A two-helix minibinder against a Microbulbifer GST C-terminal domain-containing protein

The binder covered a mostly helical surface of the target, a GST C-terminal domain-containing protein from Microbulbifer. Nonpolar and aromatic side chains filled the middle of this surface, with charged groups around its rim. All structures and changes in binding described here came from computation, not measurement.

Target sequence: MQFLAEQKPDAHLAPPVGSLAHYRLLEWLNFLSAEVHQLFKPLFWDGPEDEKKQARDSLVRRFDYIEKHLNKDYLMGDEFSVADAYLYVLSRWLEAQQFDMSQWPKLQAYQERMAQRPSVKQALQEEEI

Starting binder, 63 residues: MPKISKKMKRILKLSYDIVKEFIQEIKEKIAKGNASEEERVALKLLEIMKKDLEEILKKIDEN

Here is the predicted structure of the unmutated complex.
């Protein structure tokens, strides 16, 4: 019975809807961790300038992709998800590495929305010395 | 060595504090039995990011 499957959203009984959103969220988490996060590492450590330039060019392409997909308030849509916690941190690292943020206006608006969340507000206030 | 600006240090320390806050939020959901599979995956990834930030911040403080 299809109705019964939809009544257990945290179990296999609602696989079509939960499974798609579940896989999309995990795909975002994998993309952010395995591709974007790793590209910052050459920029924080000593190493060849060619590797740093390649990492910077690759980060631009990755954030262009993210920008294209920020069509709602959050990465997965109208509601916050754990992917946004990860994305927000990485987006601040662009500023730390002095990227021109004006090339990503949706990401900038996103950063302002995330800054209003209680946990982010708390962290921002503690680091204003 | 790239020059480490005061703004860069502040943003990295902010990142560390933000990661800690989100880790705490997920751990609280786990304790209440309310954490999703995705949140459990994100916790593992945030713990890795936290460790990387600790290493970065340690290097900055040594320089």
């Amino acid at each position: 019975m299809q109705f019964l499957a939809e009544q257990k959203p945290d179990a296999h009984l609602a696989p079509p809807v939960g499974s798609l959103a579940h896989y999309r969220l995990l795909e975002w988490l994998n993309f952010l961790s395995a591709e974007v996060h790793q590209l910052f590492k050459p920029l924080f450590w000593d190493g060849p300038e060619d590797e740093k330039k390649q990492a910077r060019d690759s980060l631009v392409r990755r954030f262009d992709y993210i920008e294209k997909h920020l069509n709602k308030d959050y990465l997965m849509g109208d509601e916050f998800s754990v992917a946004d916690a990860y994305l927000y941190v990485l987006s601040r690292w662009l500023e730390a590495q002095q990227f021109d943020m004006s090339q990503w206006p949706k990401l900038q608006a996103y950063q302002e929305r995330m800054a209003q969340r209680p946990s982010v507000k708390q962290a921002l206030q503690e680091e204003e010395i | 060595m790239p020059k480490i600006s005061k703004k860069m240090k502040r943003i990295l320390k902010l990142s560390y504090d933000i990661v800690k806050e989100f880790i705490q939020e997920i751990k609280e959901k786990i304790a209440k039995g309310n954490a999703s599979e995705e949140e459990r995956v994100a916790l593992k990834l945030l713990e890795i990011m936290k460790k990387d930030l600790e290493e970065i911040l340690k290097k900055i403080d040594e320089n």

Each round made one mutation in the baseline, the best design up to that point, and was compared with it.

Round 1. Our calculations indicated that S15A strongly disfavored complex formation. Ser15, in the binder's first helix, had formed a hydrogen bond with target Trp93. Alanine lacks the hydroxyl, and the variant could not be placed reliably on the target, suggesting that this bond helped position the starting design.

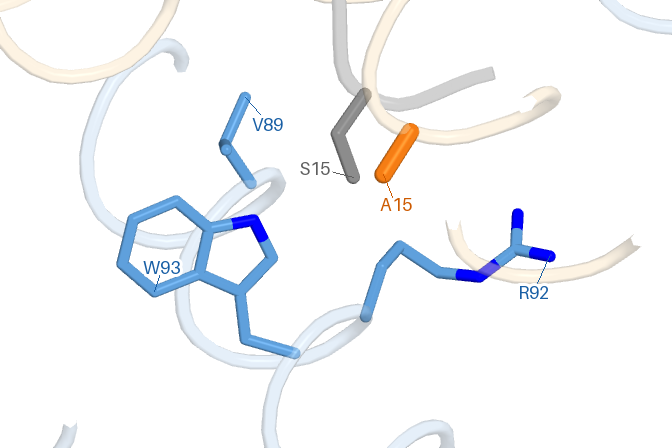
S15A beside target Val89, Arg92 and Trp93, with the old side chain gray, the new one orange and target residues blue. Only one of the repeated predictions is pictured each time, with dashes for its possible hydrogen bonds; a bond that most other predictions lack is treated as absent in the text.

Round 2. Adding S15I was expected to weaken binding. Isoleucine offers more nonpolar surface than serine but cannot replace its hydrogen bond to target Trp93, and the docking was again uncertain. With both a small and a large replacement faring poorly, the missing hydroxyl seemed the likeliest common cause.

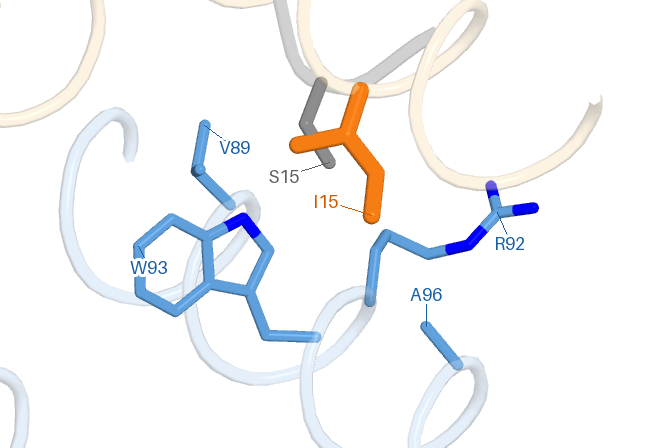
S15I with target Val89, Arg92, Trp93 and Ala96.

Round 3. With K13P present, the binder's hold was predicted to loosen. Lys13 had only grazed target Glu127, yet the variant found no dependable binding position. Proline lacks the backbone NH that a helix needs, so it probably distorted the first helix.

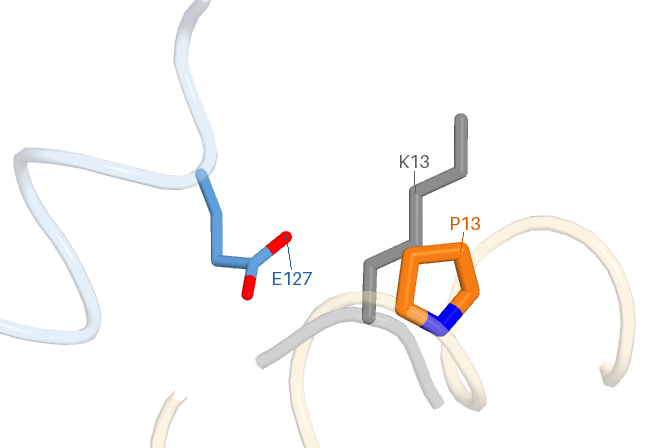
K13P near target Glu127.

Round 4. The M49G variant was computed to bind more loosely than the baseline. Met49, in the second helix, had rested against target His37, Tyr86, Val89, Leu90 and Trp93. No convincing complex emerged with glycine, which presumably left this central space empty and made the helix more flexible.

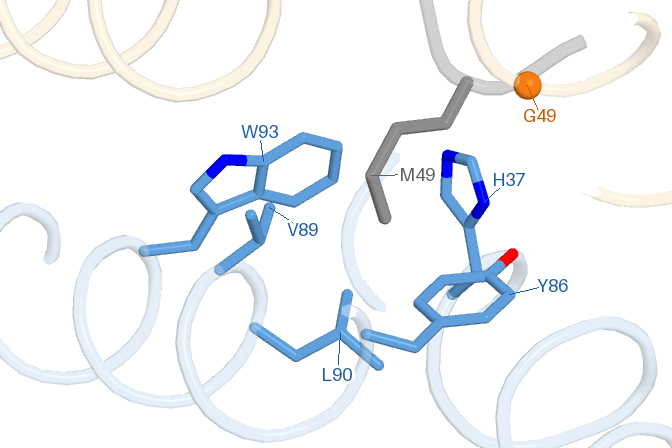
M49G among target His37, Tyr86, Val89, Leu90 and Trp93.

Round 5. When I18M was made, predicted binding worsened. Ile18 of the first helix had lain against target Tyr88 and Val89, whereas the methionine variant's placement was unclear. A compact, branched side chain may suit that patch better than a long, flexible one.

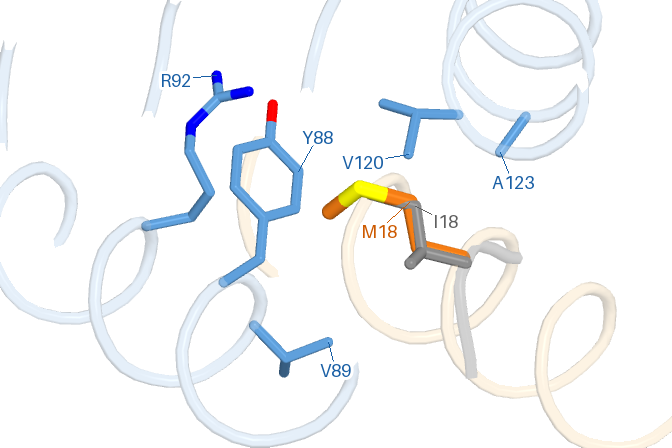
I18M with target Tyr88, Val89, Arg92, Val120 and Ala123.

Round 6. Calculations indicated that D52N disfavored the complex. Asp52 of the second helix had made a hydrogen bond to target His37 and a salt bridge to Lys41, and the variant had no trustworthy bound arrangement. Asparagine has nearly the same shape but is neutral, so the charge probably mattered.

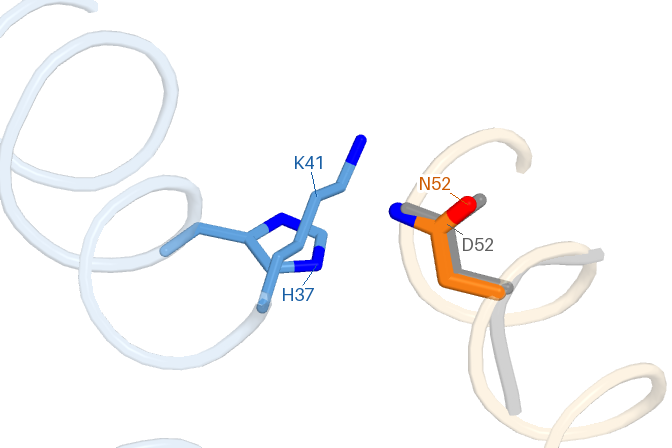
D52N, laid onto the earlier design's pose, with target His37 and Lys41.

Round 7. Adding I11V made no real difference to expected binding. Ile11 of the first helix had contacted target Arg92, Glu95 and Ala96, and valine exchanged Glu95 for Trp93. Binder Met8 gained contacts while Arg10 lost its salt bridge to target Glu128, among other shifts that may have canceled out. Ile11 stayed.

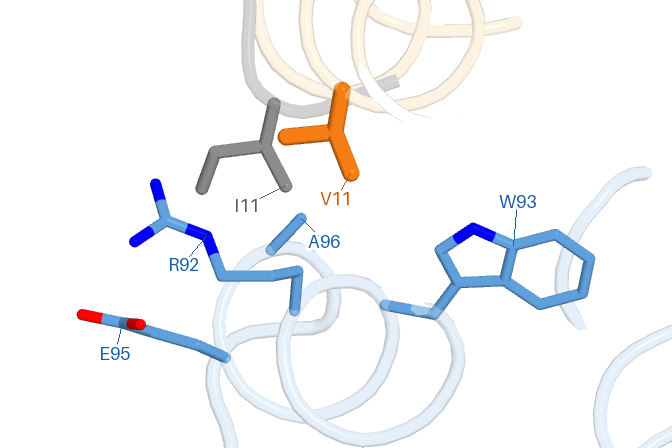
I11V with target Arg92, Trp93, Glu95 and Ala96.

Round 8. With M49Q in place, the predicted grip held steady. Glutamine kept methionine's contacts with target His37, Tyr86 and Val89 but lost Leu90 and Trp93. Set beside glycine, this suggested that filling the space mattered more than being strictly nonpolar. Met49 was retained.

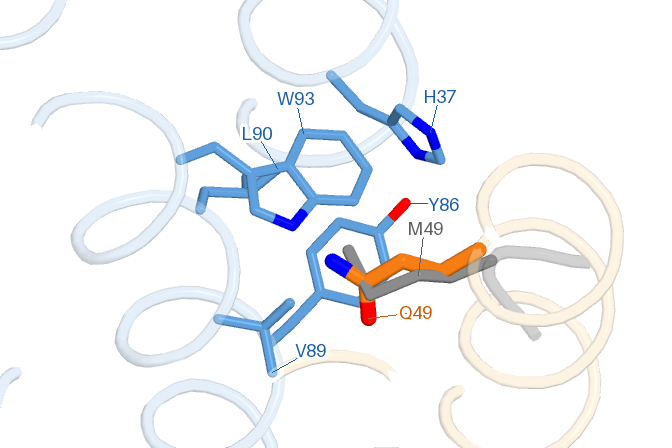
M49Q among target His37, Tyr86, Val89, Leu90 and Trp93.

Round 9. The L14F variant was modelled as on par with the baseline. Leu14 of the first helix had touched target Ala123 and Leu124, and phenylalanine also reached Arg92 and Glu127. However, the salt bridge from binder Arg10 to target Glu128 disappeared. Extra bulk brought no apparent net benefit and was not kept.

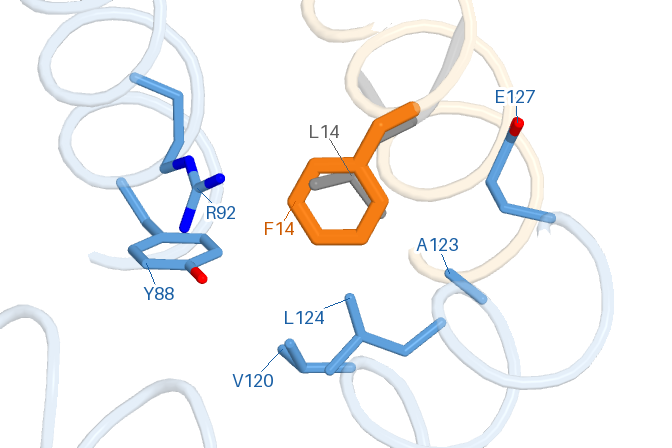
L14F with target Tyr88, Arg92, Val120, Ala123, Leu124 and Glu127.

Round 10. When D17R was made, the binder was predicted to bind better. Asp17 of the first helix had held a negative charge close to target Glu126 and Glu127. Arginine lay against Glu126 and formed a hydrogen bond to the backbone of Ala123. Relief of charge repulsion plausibly outweighed the loss of binder Arg10's salt bridge to target Glu128. This became the baseline.

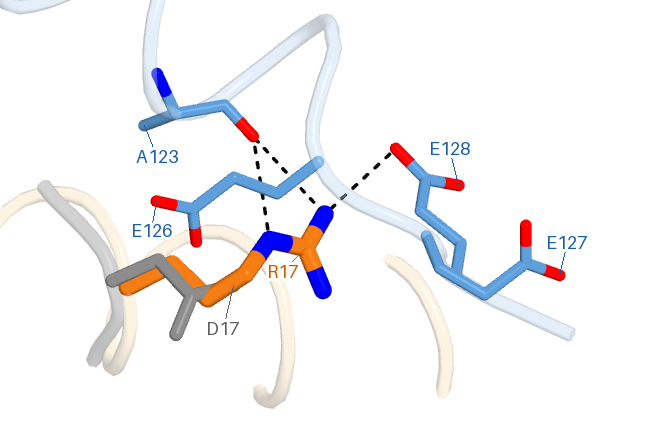
D17R with target Ala123, Glu126, Glu127 and Glu128.

Round 11. By our calculations, I11L strongly disfavored complex formation. Leucine kept isoleucine's contacts with target Glu95 and Ala96 but lost Arg92. Isoleucine and the tolerated valine both branch at the beta carbon and both reached Arg92, so shape may have been decisive, although one lost contact hardly explains so large an effect.

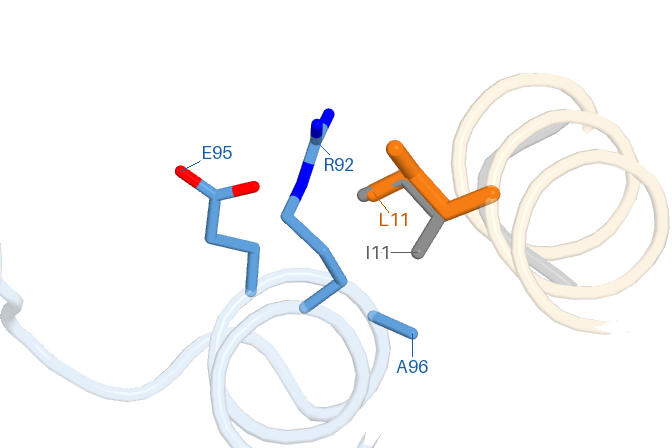
I11L with target Arg92, Glu95 and Ala96.

Round 12. Adding V41T was expected to make binding weaker. Val41 of the second helix had leaned on target Leu26, while threonine made no consistent contact with the target. Swapping a methyl for a hydroxyl preserves size, so polarity was probably unwelcome beside this leucine.

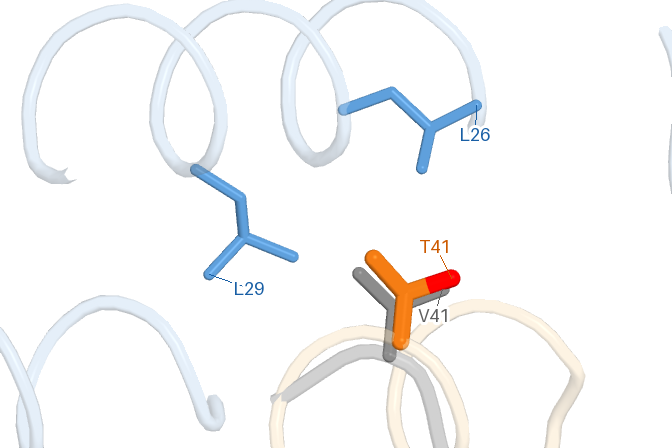
V41T near target Leu26 and Leu29.

Round 13. With L14A present, the modelled hold tightened. Alanine kept target Leu124 and traded Ala123 for Glu127. Binder Ile11 newly reached target Ile129 and binder Lys13 settled against Glu127, although Arg17's backbone hydrogen bond and some other contacts were lost. Since phenylalanine had gained nothing overall, a small residue perhaps let the helix seat better. The mutation joined D17R in the baseline.

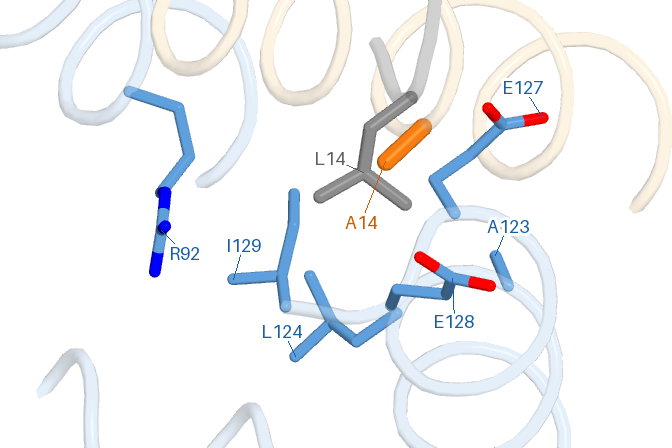
L14A with target Arg92, Ala123, Leu124, Glu127, Glu128 and Ile129.

Round 14. The L53A variant was predicted to bind more tightly than the baseline. Leu53 of the second helix had pressed on target Trp93, which alanine scarcely reached. Binder Ile56 now met Trp93, and binder Leu46 met target Tyr86, so removing bulk may have let neighbors approach. The mutation was carried forward.

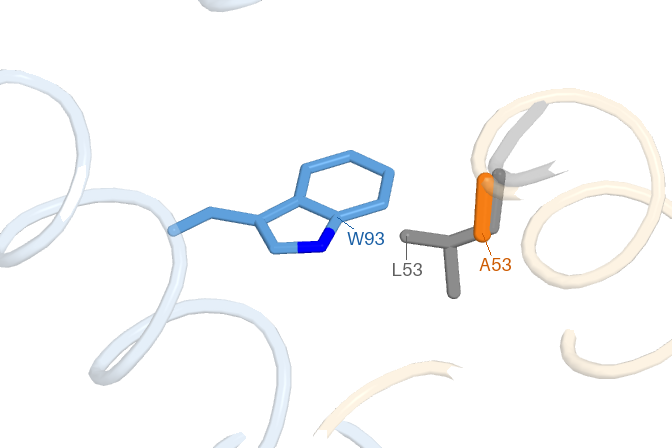
L53A beside target Trp93.

Round 15. When I56M was made, computed binding was about equally good. Near the end of the second helix, methionine contacted target Phe44, Trp45 and Trp93, just as isoleucine had. Binder Ser15 regained a hydrogen bond to Trp93 without evident benefit. These aromatic rings apparently accepted either nonpolar shape, and Ile56 remained.

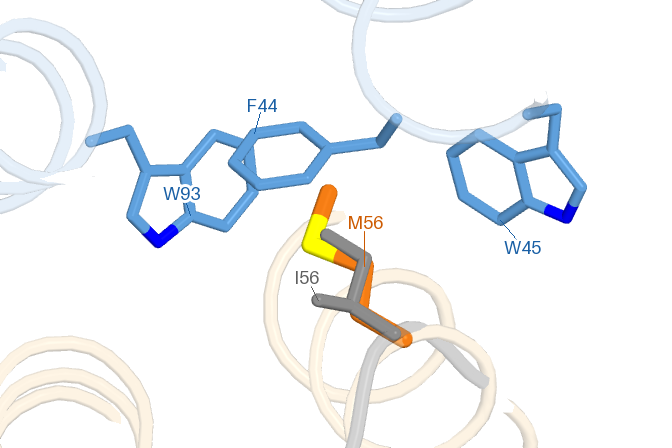
I56M with target Phe44, Trp45 and Trp93.

Round 16. Calculations indicated that E38G was neutral toward complex formation. Glu38, early in the second helix, had hydrogen-bonded to target His22 and touched Leu25 and Leu26, whereas glycine only brushed this area. New contacts from binder Glu37 to target His22 and binder Val41 to target Leu29 may have compensated. The baseline kept Glu38.

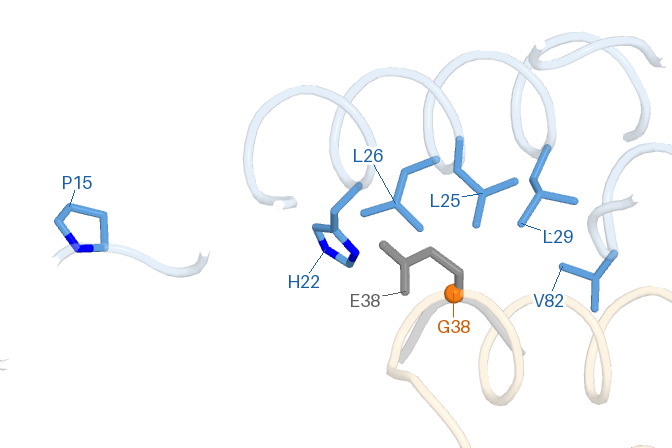
E38G with target Pro15, His22, Leu25, Leu26, Leu29 and Val82.

Round 17. Adding M8A was expected to make binding tighter. Methionine and alanine both touched target Ala96 from early in the first helix, so the contacts did not explain the gain. Alanine's strong preference for helices may have contributed. The mutation was kept.

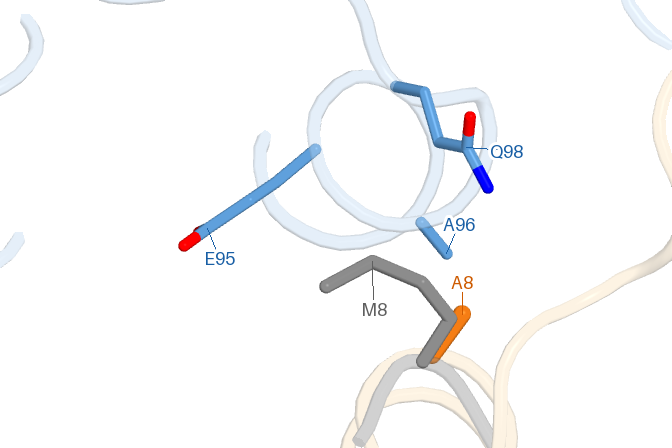
M8A with target Glu95, Ala96 and Gln98.

The best design carried M8A, L14A, D17R and L53A. It was predicted to bind far better than the starting design, with a confidently modelled interface.

Final binder: MPKISKKAKRILKASYRIVKEFIQEIKEKIAKGNASEEERVALKLLEIMKKDAEEILKKIDEN

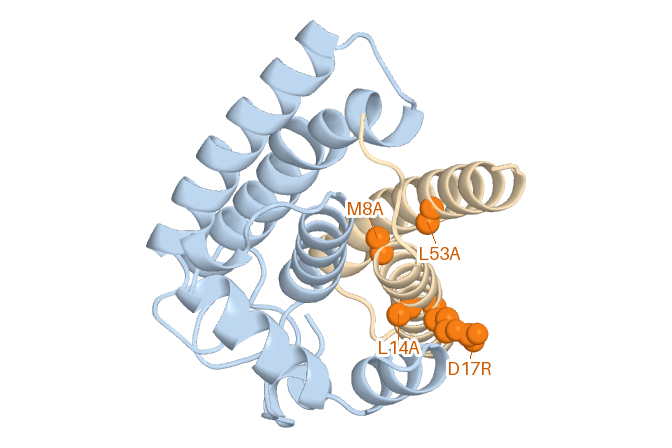
The whole final complex, with the target pale blue, the binder pale orange and side chains that differ from the start as orange spheres.

The predictions favored a binder that filled the target's nonpolar center: Ile18 against target Tyr88, a long side chain at position 49 against Tyr86 and Val89, and isoleucine or methionine at 56 against Phe44, Trp45 and Trp93. They also favored a beta-branched residue at binder position 11, beside target Arg92, and a nonpolar one at 41, beside target Leu26. At binder positions 8, 14 and 53, alanine did better than the larger originals.

At the rim, the predictions favored complementary charge. Binder Asp52 paired with target Lys41, and binder Arg17 formed salt bridges with target Glu126 and Glu127 in the final model. Serine was preferred at binder position 15, although its hydrogen bond to target Trp93 was absent from that model. The calculations argued against an acid at binder position 17, a neutral amide at 52, proline at 13, glycine at 49, and the seemingly conservative swaps I11L, I18M and V41T.